User: What does this starting minibinder look like against its target, a DUF1636 domain-containing protein from Alphaproteobacteria?

Target: MSESCRPRLIICTTCRAGHALEEGAATPGARLHAALERVIEDAGAPVELQATACLANCDRGCSGAIAMRGKWTYLLGLLSPEHAADLLAYSAAYAASASGTVLPSRRPASLQRMVMGRVPPLEPAR

Starting binder: SLRKNVEFILKGMDFEPSLIEEKEDEDEGYRYYFFKYKLIDKKTGKDYTAIVVAKKNDNGKYNIPVAIYDSNGEMVRLAFFPDISKDFSLIVQ

A model of the two together, with the target as the first chain:
């Protein structure tokens, strides 16, 4: 499916971010996914964007994740549609990191507290 | 127990889990429990692998990310379960 040399940025598109929505309105997660599609396309960035419907718990803002073969997978929260460009920048730093770790000081300022958890790779990082 | 709750979560995701590996570690003052499971999809019979990490929070409950990989090593499902107690049965009511 995906190229193993590209990070996969996963966004929960059913995420309400703890808000009640009017019927028919796009969720904050769907708006974030759409914003990411635009910034990735505009930059020609080597990022695989993926929508998902099930990251069980959206009360803490929009949720998502970043994963790449051989790297730690990071679960992200506290996201909003306005973070799209910063998430793209984060994904580049993630891809450049051998383990996938990006220290808080190396993240865009808006994303310093967005990591909710992490999972080791199925295979060890090189 | 924590393992019992993790297996309950995996069964709720429609898998039959079999434990492959369990270990614990400590990092940045937090206790972590790592589980690796073989999963059988109850509907299709296909094999998957789950990597589960339970981080013990300051309140004694656990934040539990779950990653599930297909037989080719590709991640096919990802979920996060915050604030899980050791007695998970109270959450499913």
């Amino acid at each position: 499916m995906s190229e193993s040399c590209r990070p996969r940025l996963i966004i929960c598109t059913t995420c309400r971010a703890g808000h009640a929505l009017e019927e028919g309105a796009a969720t904050p997660g769907a708006r974030l996914h759409a914003a990411l599609e635009r910034v990735i396309e505009d930059a020609g960035a080597p990022v695989e964007l993926q929508a998902t419907a099930c990251l069980a718990n959206c009360d803490r803002g929009c949720s998502g994740a970043i994963a790449m073969r051989g790297k730690w997978t990071y679960l992200l929260g506290l996201l909003s549609p306005e973070h799209a460009a910063d998430l793209l920048a984060y994904s580049a730093a993630y891809a450049a990191s051998a383990s996938g770790t990006v220290l808080p000081s190396r993240r865009p300022a808006s994303l310093q507290r967005m990591v909710m958890g992490r999972v080791p790779p199925l295979e060890p990082a090189r | 127990s924590l393992r019992k709750n993790v297996e309950f979560i995996l069964k709720g995701m429609d898998f039959e889990p079999s434990l492959i590996e369990e270990k614990e570690d400590e990092d940045e003052g937090y206790r972590y429990y790592f589980f690796k499971y073989k999963l059988i999809d109850k509907k299709t019979g296909k094999d998957y692998t789950a990597i589960v990490v339970a981080k013990k929070n300051d309140n004694g409950k656990y934040n539990i990310p779950v990653a599930i990989y297909d037989s080719n090593g590709e991640m096919v499902r990802l979920a996060f379960f915050p604030d899980i107690s050791k007695d998970f049965s109270l959450i499913v009511q």

Model: The binder lays its strands across a largely hydrophobic patch. Its Phe34, Thr49, Ile51, Val53 and Tyr69 cover the target's Val119, Pro120 and Leu122, while its Pro65, Leu78 and Phe80 gather around the target's Leu75. Binder Met75 rests on target Ala67 and Thr73. Salt bridges join binder Asp27 to target Arg118, and binder Glu74 to target Arg8 and Arg69.

All structures and outcomes here are computed, so a prediction, rather than an experiment, decides how each mutant ranks. The comparison is always with the template, the best design so far.

User: What happens on changing binder lysine 55 to glutamate?

Model: The mutant ranks better and becomes the template. Lys55, on the third strand, has no stable target contact, and Glu55 only grazes the target's Arg118. Binder Asp27 and Tyr32 also settle against target Trp72. Removing a positive charge near the arginine may be what helps.

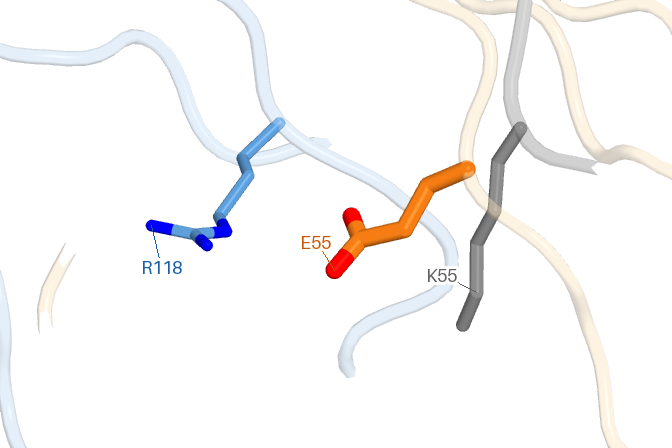
Lysine 55 to glutamate beside target Arg118, with the old side chain gray, the new one orange and the target blue. Here and below, any dashes link polar atoms that lie close in one sampled model; the text follows the consensus of the predictions, so the two can differ.

User: And asparagine 63 to aspartate?

Model: The ranking is about the same. On the fourth strand, both side chains just brush the target's Met116. They are similar in size and shape, and the added charge finds no partner.

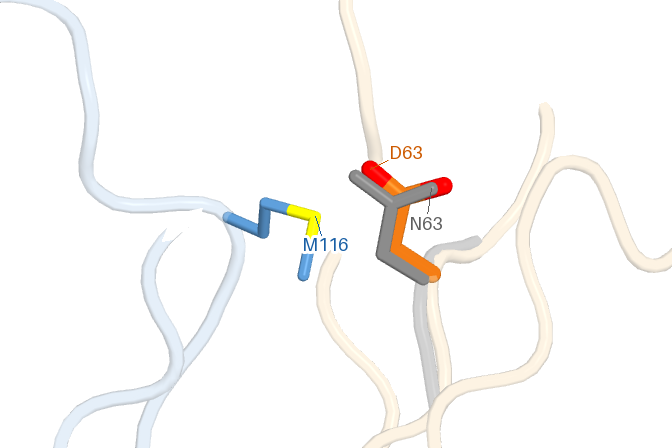
Asparagine 63 to aspartate, with target Met116.

User: How does alanine 79 to proline fare?

Model: It ranks worse. Ala79, on the fifth strand, lightly touches the target's Leu55 and Leu75, whereas proline presses against Leu75. Despite that closer contact, proline restricts the backbone and lacks an amide hydrogen, so it may distort the strand carrying binder Leu78 and Phe80.

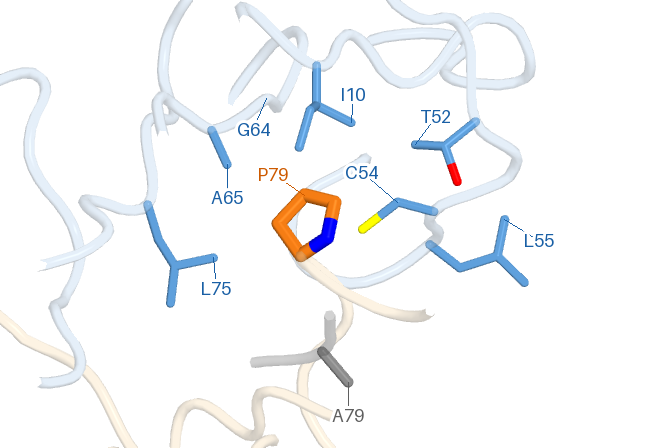
Alanine 79 to proline among target residues including Ile10, Leu55 and Leu75.

User: What about glutamate 55 to glutamine?

Model: This mutant ranks level with the template, so Glu55 stays. Glutamine loses the faint contact with target Arg118, while binder Asp27 gains a backbone hydrogen bond to that arginine and binder Ile51 meets target Val119. Since a neutral residue serves about as well, the earlier gain probably owes more to losing lysine than to adding a negative charge.

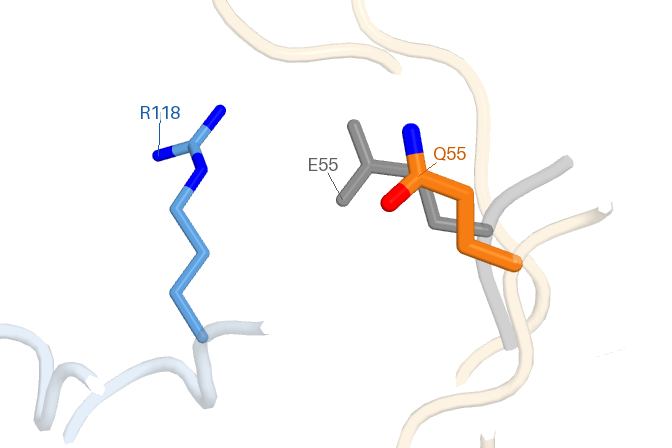
Glutamate 55 to glutamine, with target Arg118.

User: What does valine 53 to alanine do?

Model: It leaves the ranking much as it is. Val53, on the third strand, lies against the target's Val119 and Pro120, and alanine reaches only Val119. Neighbours may compensate: binder Tyr32 picks up Pro120, Ile51 picks up Val119, and Asp27 gains a backbone hydrogen bond to target Arg118.

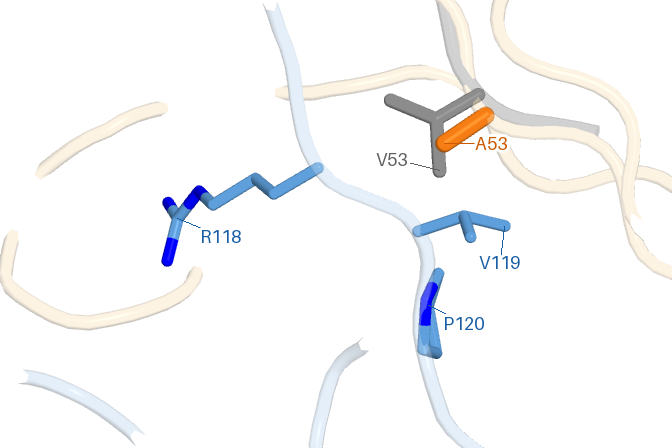
Valine 53 to alanine, with target Arg118, Val119 and Pro120.

User: And proline 65 to serine?

Model: The two rank about equally. Pro65, on the fourth strand, sits against the target's Leu75 and Val119. Serine gives that up but hydrogen bonds to the backbone of target Arg118, and binder Glu55 leans on the same arginine. The new contacts plausibly offset the lost hydrophobic ones.

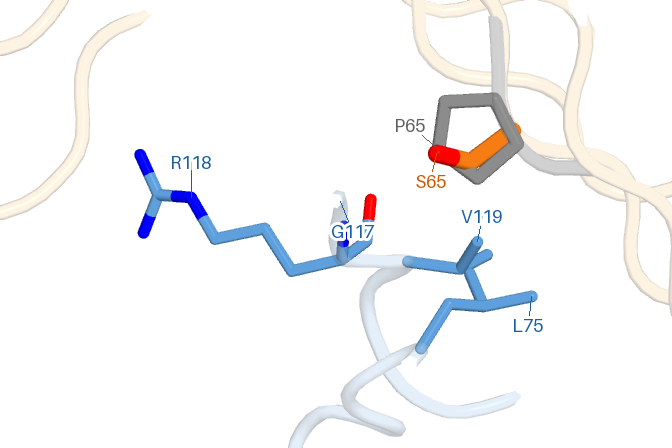
Proline 65 to serine, with target Leu75, Arg118 and Val119.

User: How does aspartate 27 to glutamate compare?

Model: There is no real change in rank. Asp27, on the first strand, rests against the target's Trp72 and Arg118 and forms a salt bridge with the latter. The longer glutamate only skims both, which suggests that this salt bridge is dispensable.

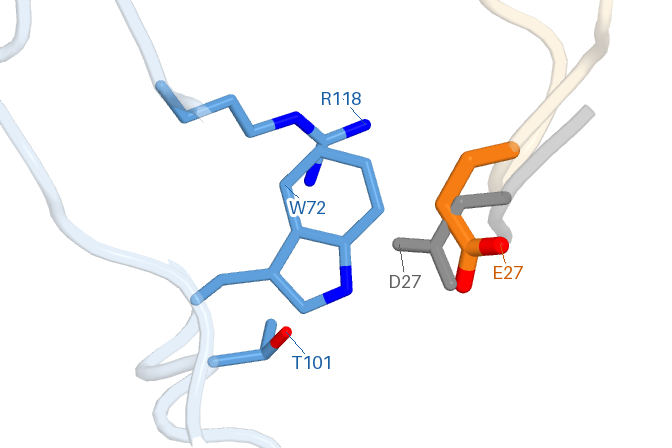
Aspartate 27 to glutamate, with target Trp72, Thr101 and Arg118.

User: What comes of leucine 78 to isoleucine?

Model: It ranks on a par with the template. On the fifth strand, leucine contacts the target's Thr73 and Leu75, while isoleucine contacts its Leu55, Ala65 and Leu75. Binder Met75 also meets target Ala67, and binder Asp83 forms a salt bridge with target Arg60. Either branched hydrophobic shape seems to fit this patch.

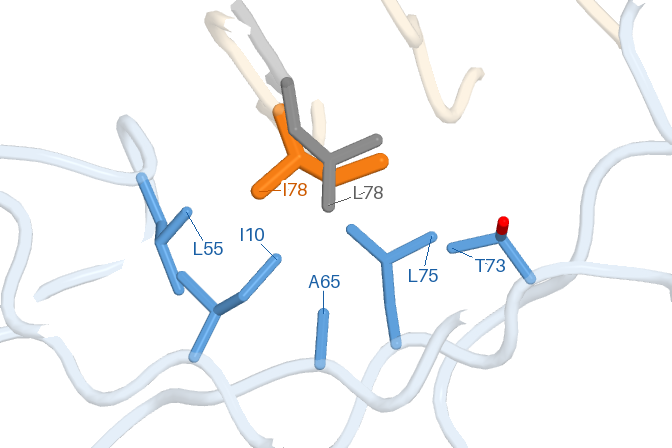
Leucine 78 to isoleucine, with target Leu55, Ala65, Thr73 and Leu75.

User: And asparagine 63 to leucine?

Model: This one ranks worse. Like asparagine, leucine makes only glancing contact with the target's Met116, but the binder shifts its pose and its Phe80 comes against target Gly117. The local contacts do not explain the drop. Since aspartate is tolerated, the position may prefer a small polar side chain.

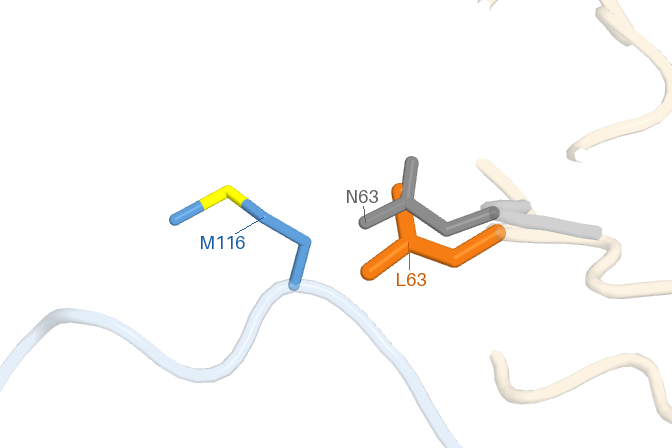
Asparagine 63 to leucine, with target Met116.

User: What about aspartate 27 to histidine?

Model: Histidine ranks better, and this mutant is the new template, with Glu55 retained. His27 keeps the contact with target Trp72 but loses both the packing and the salt bridge with target Arg118. Elsewhere, binder Ile51 meets target Val119 and binder Met75 meets target Ala67. A flat ring may suit the tryptophan more than a carboxylate does, which would fit glutamate bringing no gain.

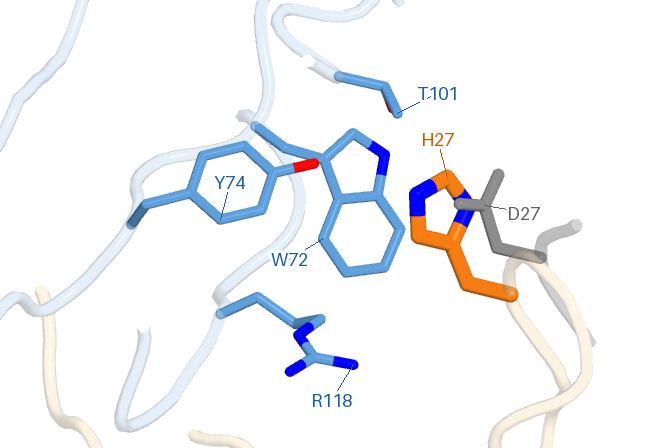
Aspartate 27 to histidine, with target Trp72, Tyr74, Thr101 and Arg118.

User: How does asparagine 72 to aspartate rank?

Model: About the same. In the current template, this binder loop residue has no lasting target contact. Aspartate just reaches the target's Arg69, an opposite charge, but forms no salt bridge with it.

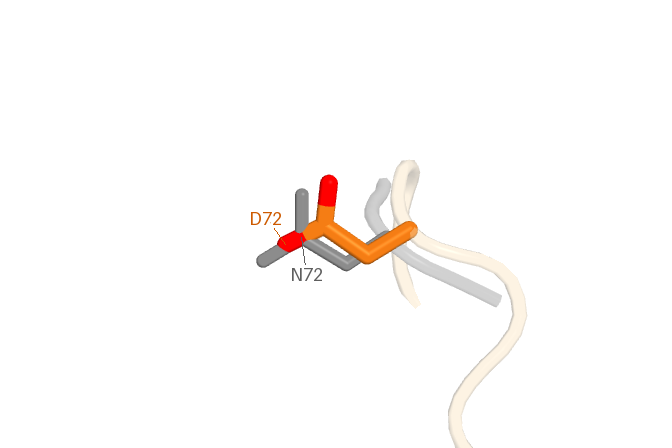
Asparagine 72 to aspartate, with no target residue near enough to draw.

User: And tyrosine 30 to lysine?

Model: The rank hardly moves. Tyr30, on the second strand, lies against the target's Arg118, while Lys30 makes a backbone hydrogen bond to it. Binder His27 gains packing and a backbone hydrogen bond with that arginine too, but binder Met75 loses target Ala67. These exchanges appear to balance.

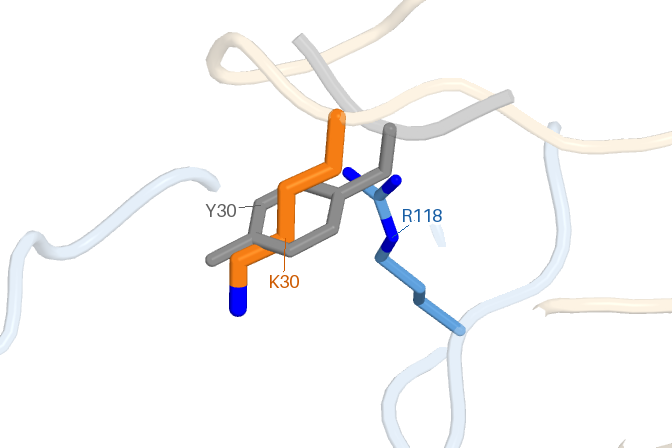
Tyrosine 30 to lysine, with target Arg118.

User: What does valine 53 to threonine do?

Model: It ranks alongside the template. Threonine has much the shape of valine and keeps the contacts with target Val119 and Pro120, adding a hydrogen bond to the backbone of target Arg118. Binder Asn63 also bonds to the backbone of target Met116, and binder Phe80 meets target Asn57. New hydrogen bonds need not help, perhaps because polar groups must shed water to form them.

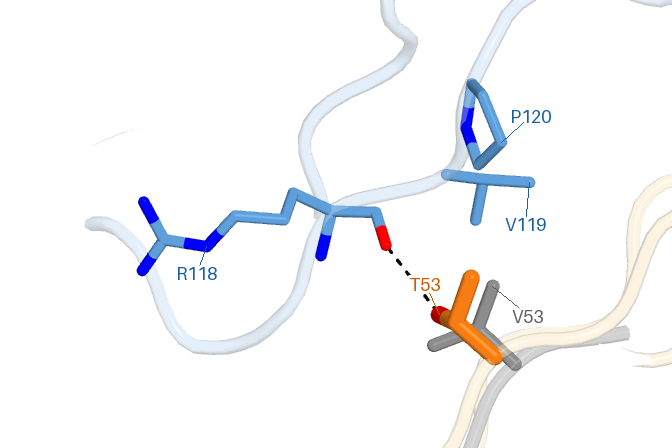
Valine 53 to threonine, with target Arg118, Val119 and Pro120.

User: What about arginine 31 to proline?

Model: The ranking is essentially unchanged. Neither residue has a steady hold on the target from this spot on the second strand. The binder seems to accommodate proline here, unlike at its position 79 within the interface.

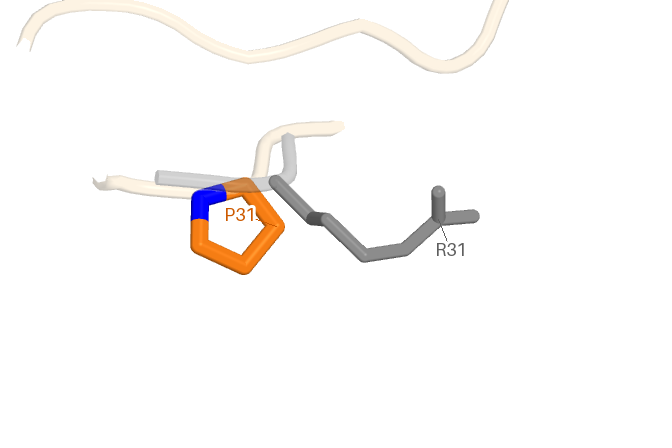
Arginine 31 to proline, with no target residue in drawing range.

User: And methionine 75 to leucine?

Model: This mutant also ranks about the same. The binder's loop keeps its backbone hydrogen bond to target Arg8, but leucine loses methionine's contacts with target Ala67 and Thr73. Binder Ala67 gains target Val119, while binder Leu78 loses target Leu75. The backbone bond may matter more than the side chain, though this substitution does not test that directly.

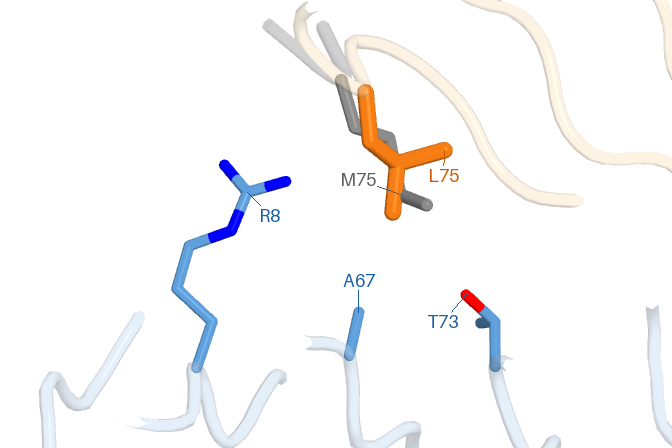
Methionine 75 to leucine, with target Arg8, Ala67 and Thr73.

User: How does isoleucine 64 to valine fare?

Model: It ranks neither better nor worse. Both residues, on the fourth strand, lack a consistent target contact, and trimming one carbon preserves the branched shape that suits a strand.

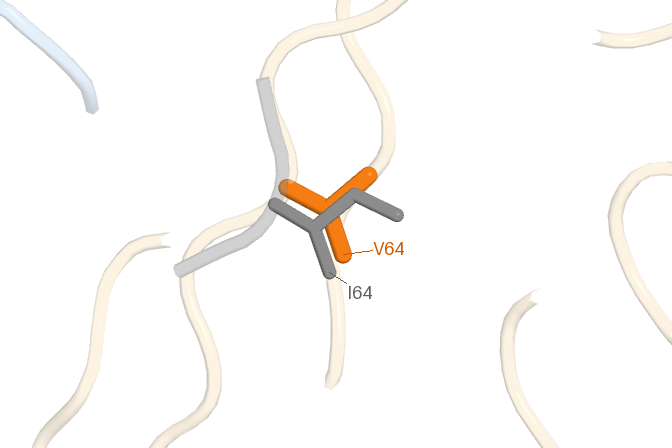
Isoleucine 64 to valine, with no target residue close enough to show.

User: What happens with phenylalanine 34 to tyrosine?

Model: The ranking holds steady. From the second strand, either ring rests on the target's Pro120, a common pairing of aromatic and proline rings. The added hydroxyl gains no target partner.

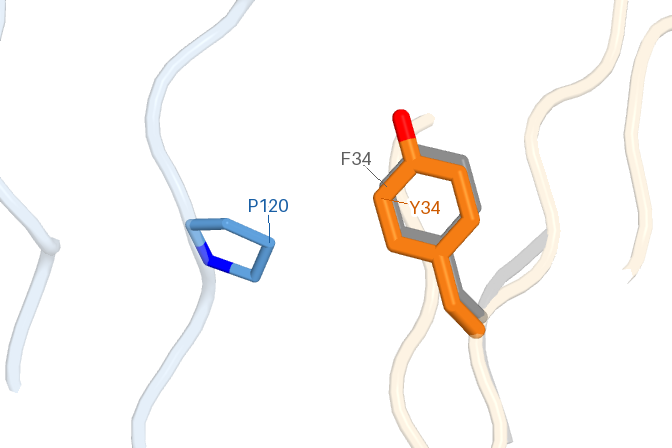
Phenylalanine 34 to tyrosine, with target Pro120.

User: And serine 71 to lysine?

Model: It makes no appreciable difference to the rank. Neither side chain engages the target reliably from this loop, so the extra length and charge probably go into the solvent.

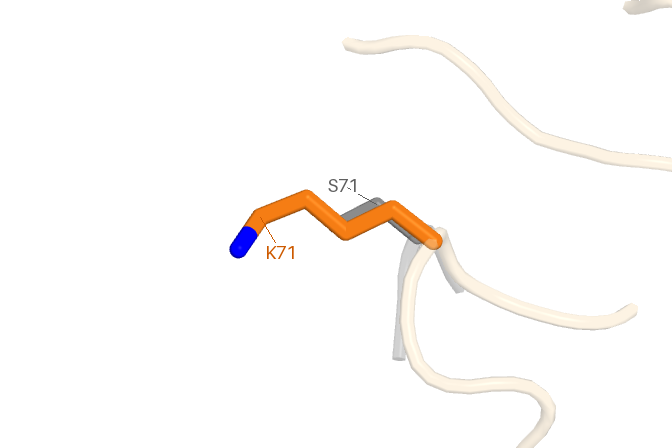
Serine 71 to lysine, with no target residue nearby to draw.

User: Which design comes out best overall?

Model: The one carrying lysine 55 to glutamate and aspartate 27 to histidine. It ranks better than the start, and its interface is predicted with confidence.

Final binder: SLRKNVEFILKGMDFEPSLIEEKEDEHEGYRYYFFKYKLIDKKTGKDYTAIVVAEKNDNGKYNIPVAIYDSNGEMVRLAFFPDISKDFSLIVQ

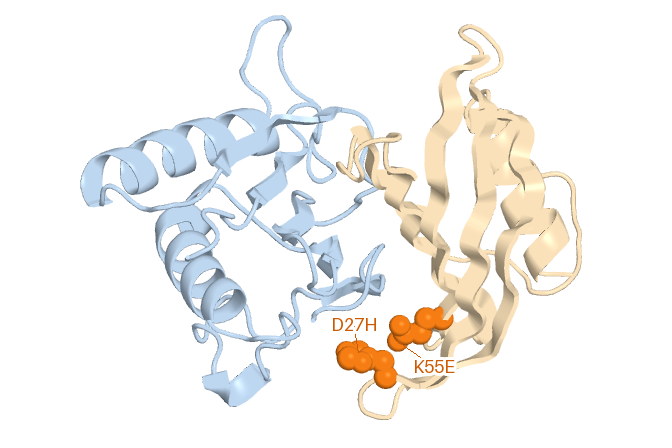
The whole final complex, with the target pale blue, the binder pale orange and the side chains that differ from the start as orange spheres.

User: What does this target want from a binder?

Model: The predictions favor broad, mostly hydrophobic coverage. Binder Phe34, Thr49, Ile51, Val53 and Tyr69 cover the target's Val119, Pro120 and Leu122, while binder Pro65, Leu78 and Phe80 surround target Leu75. Phe80 also pairs backbone to backbone with target Leu55, and binder Met75 keeps its backbone bond to target Arg8. There is some latitude: either aromatic ring tried serves at binder position 34, leucine or isoleucine at 78, valine, alanine or threonine at 53, and proline or serine at 65.

The gains come around the target's Trp72 and Arg118. Histidine is favored at binder position 27, joining Tyr32 against the tryptophan. Position 55 does well with glutamate, which forms a salt bridge with the arginine in the final model, though glutamine ranks similarly in the earlier template. Binder Tyr30 lies against that arginine, Glu28 hydrogen bonds to target Thr101, and Glu74 pairs with target Arg69.

On the binder, the predictions favor keeping position 63 small and polar, and avoiding leucine there, lysine at 55 and proline at 79.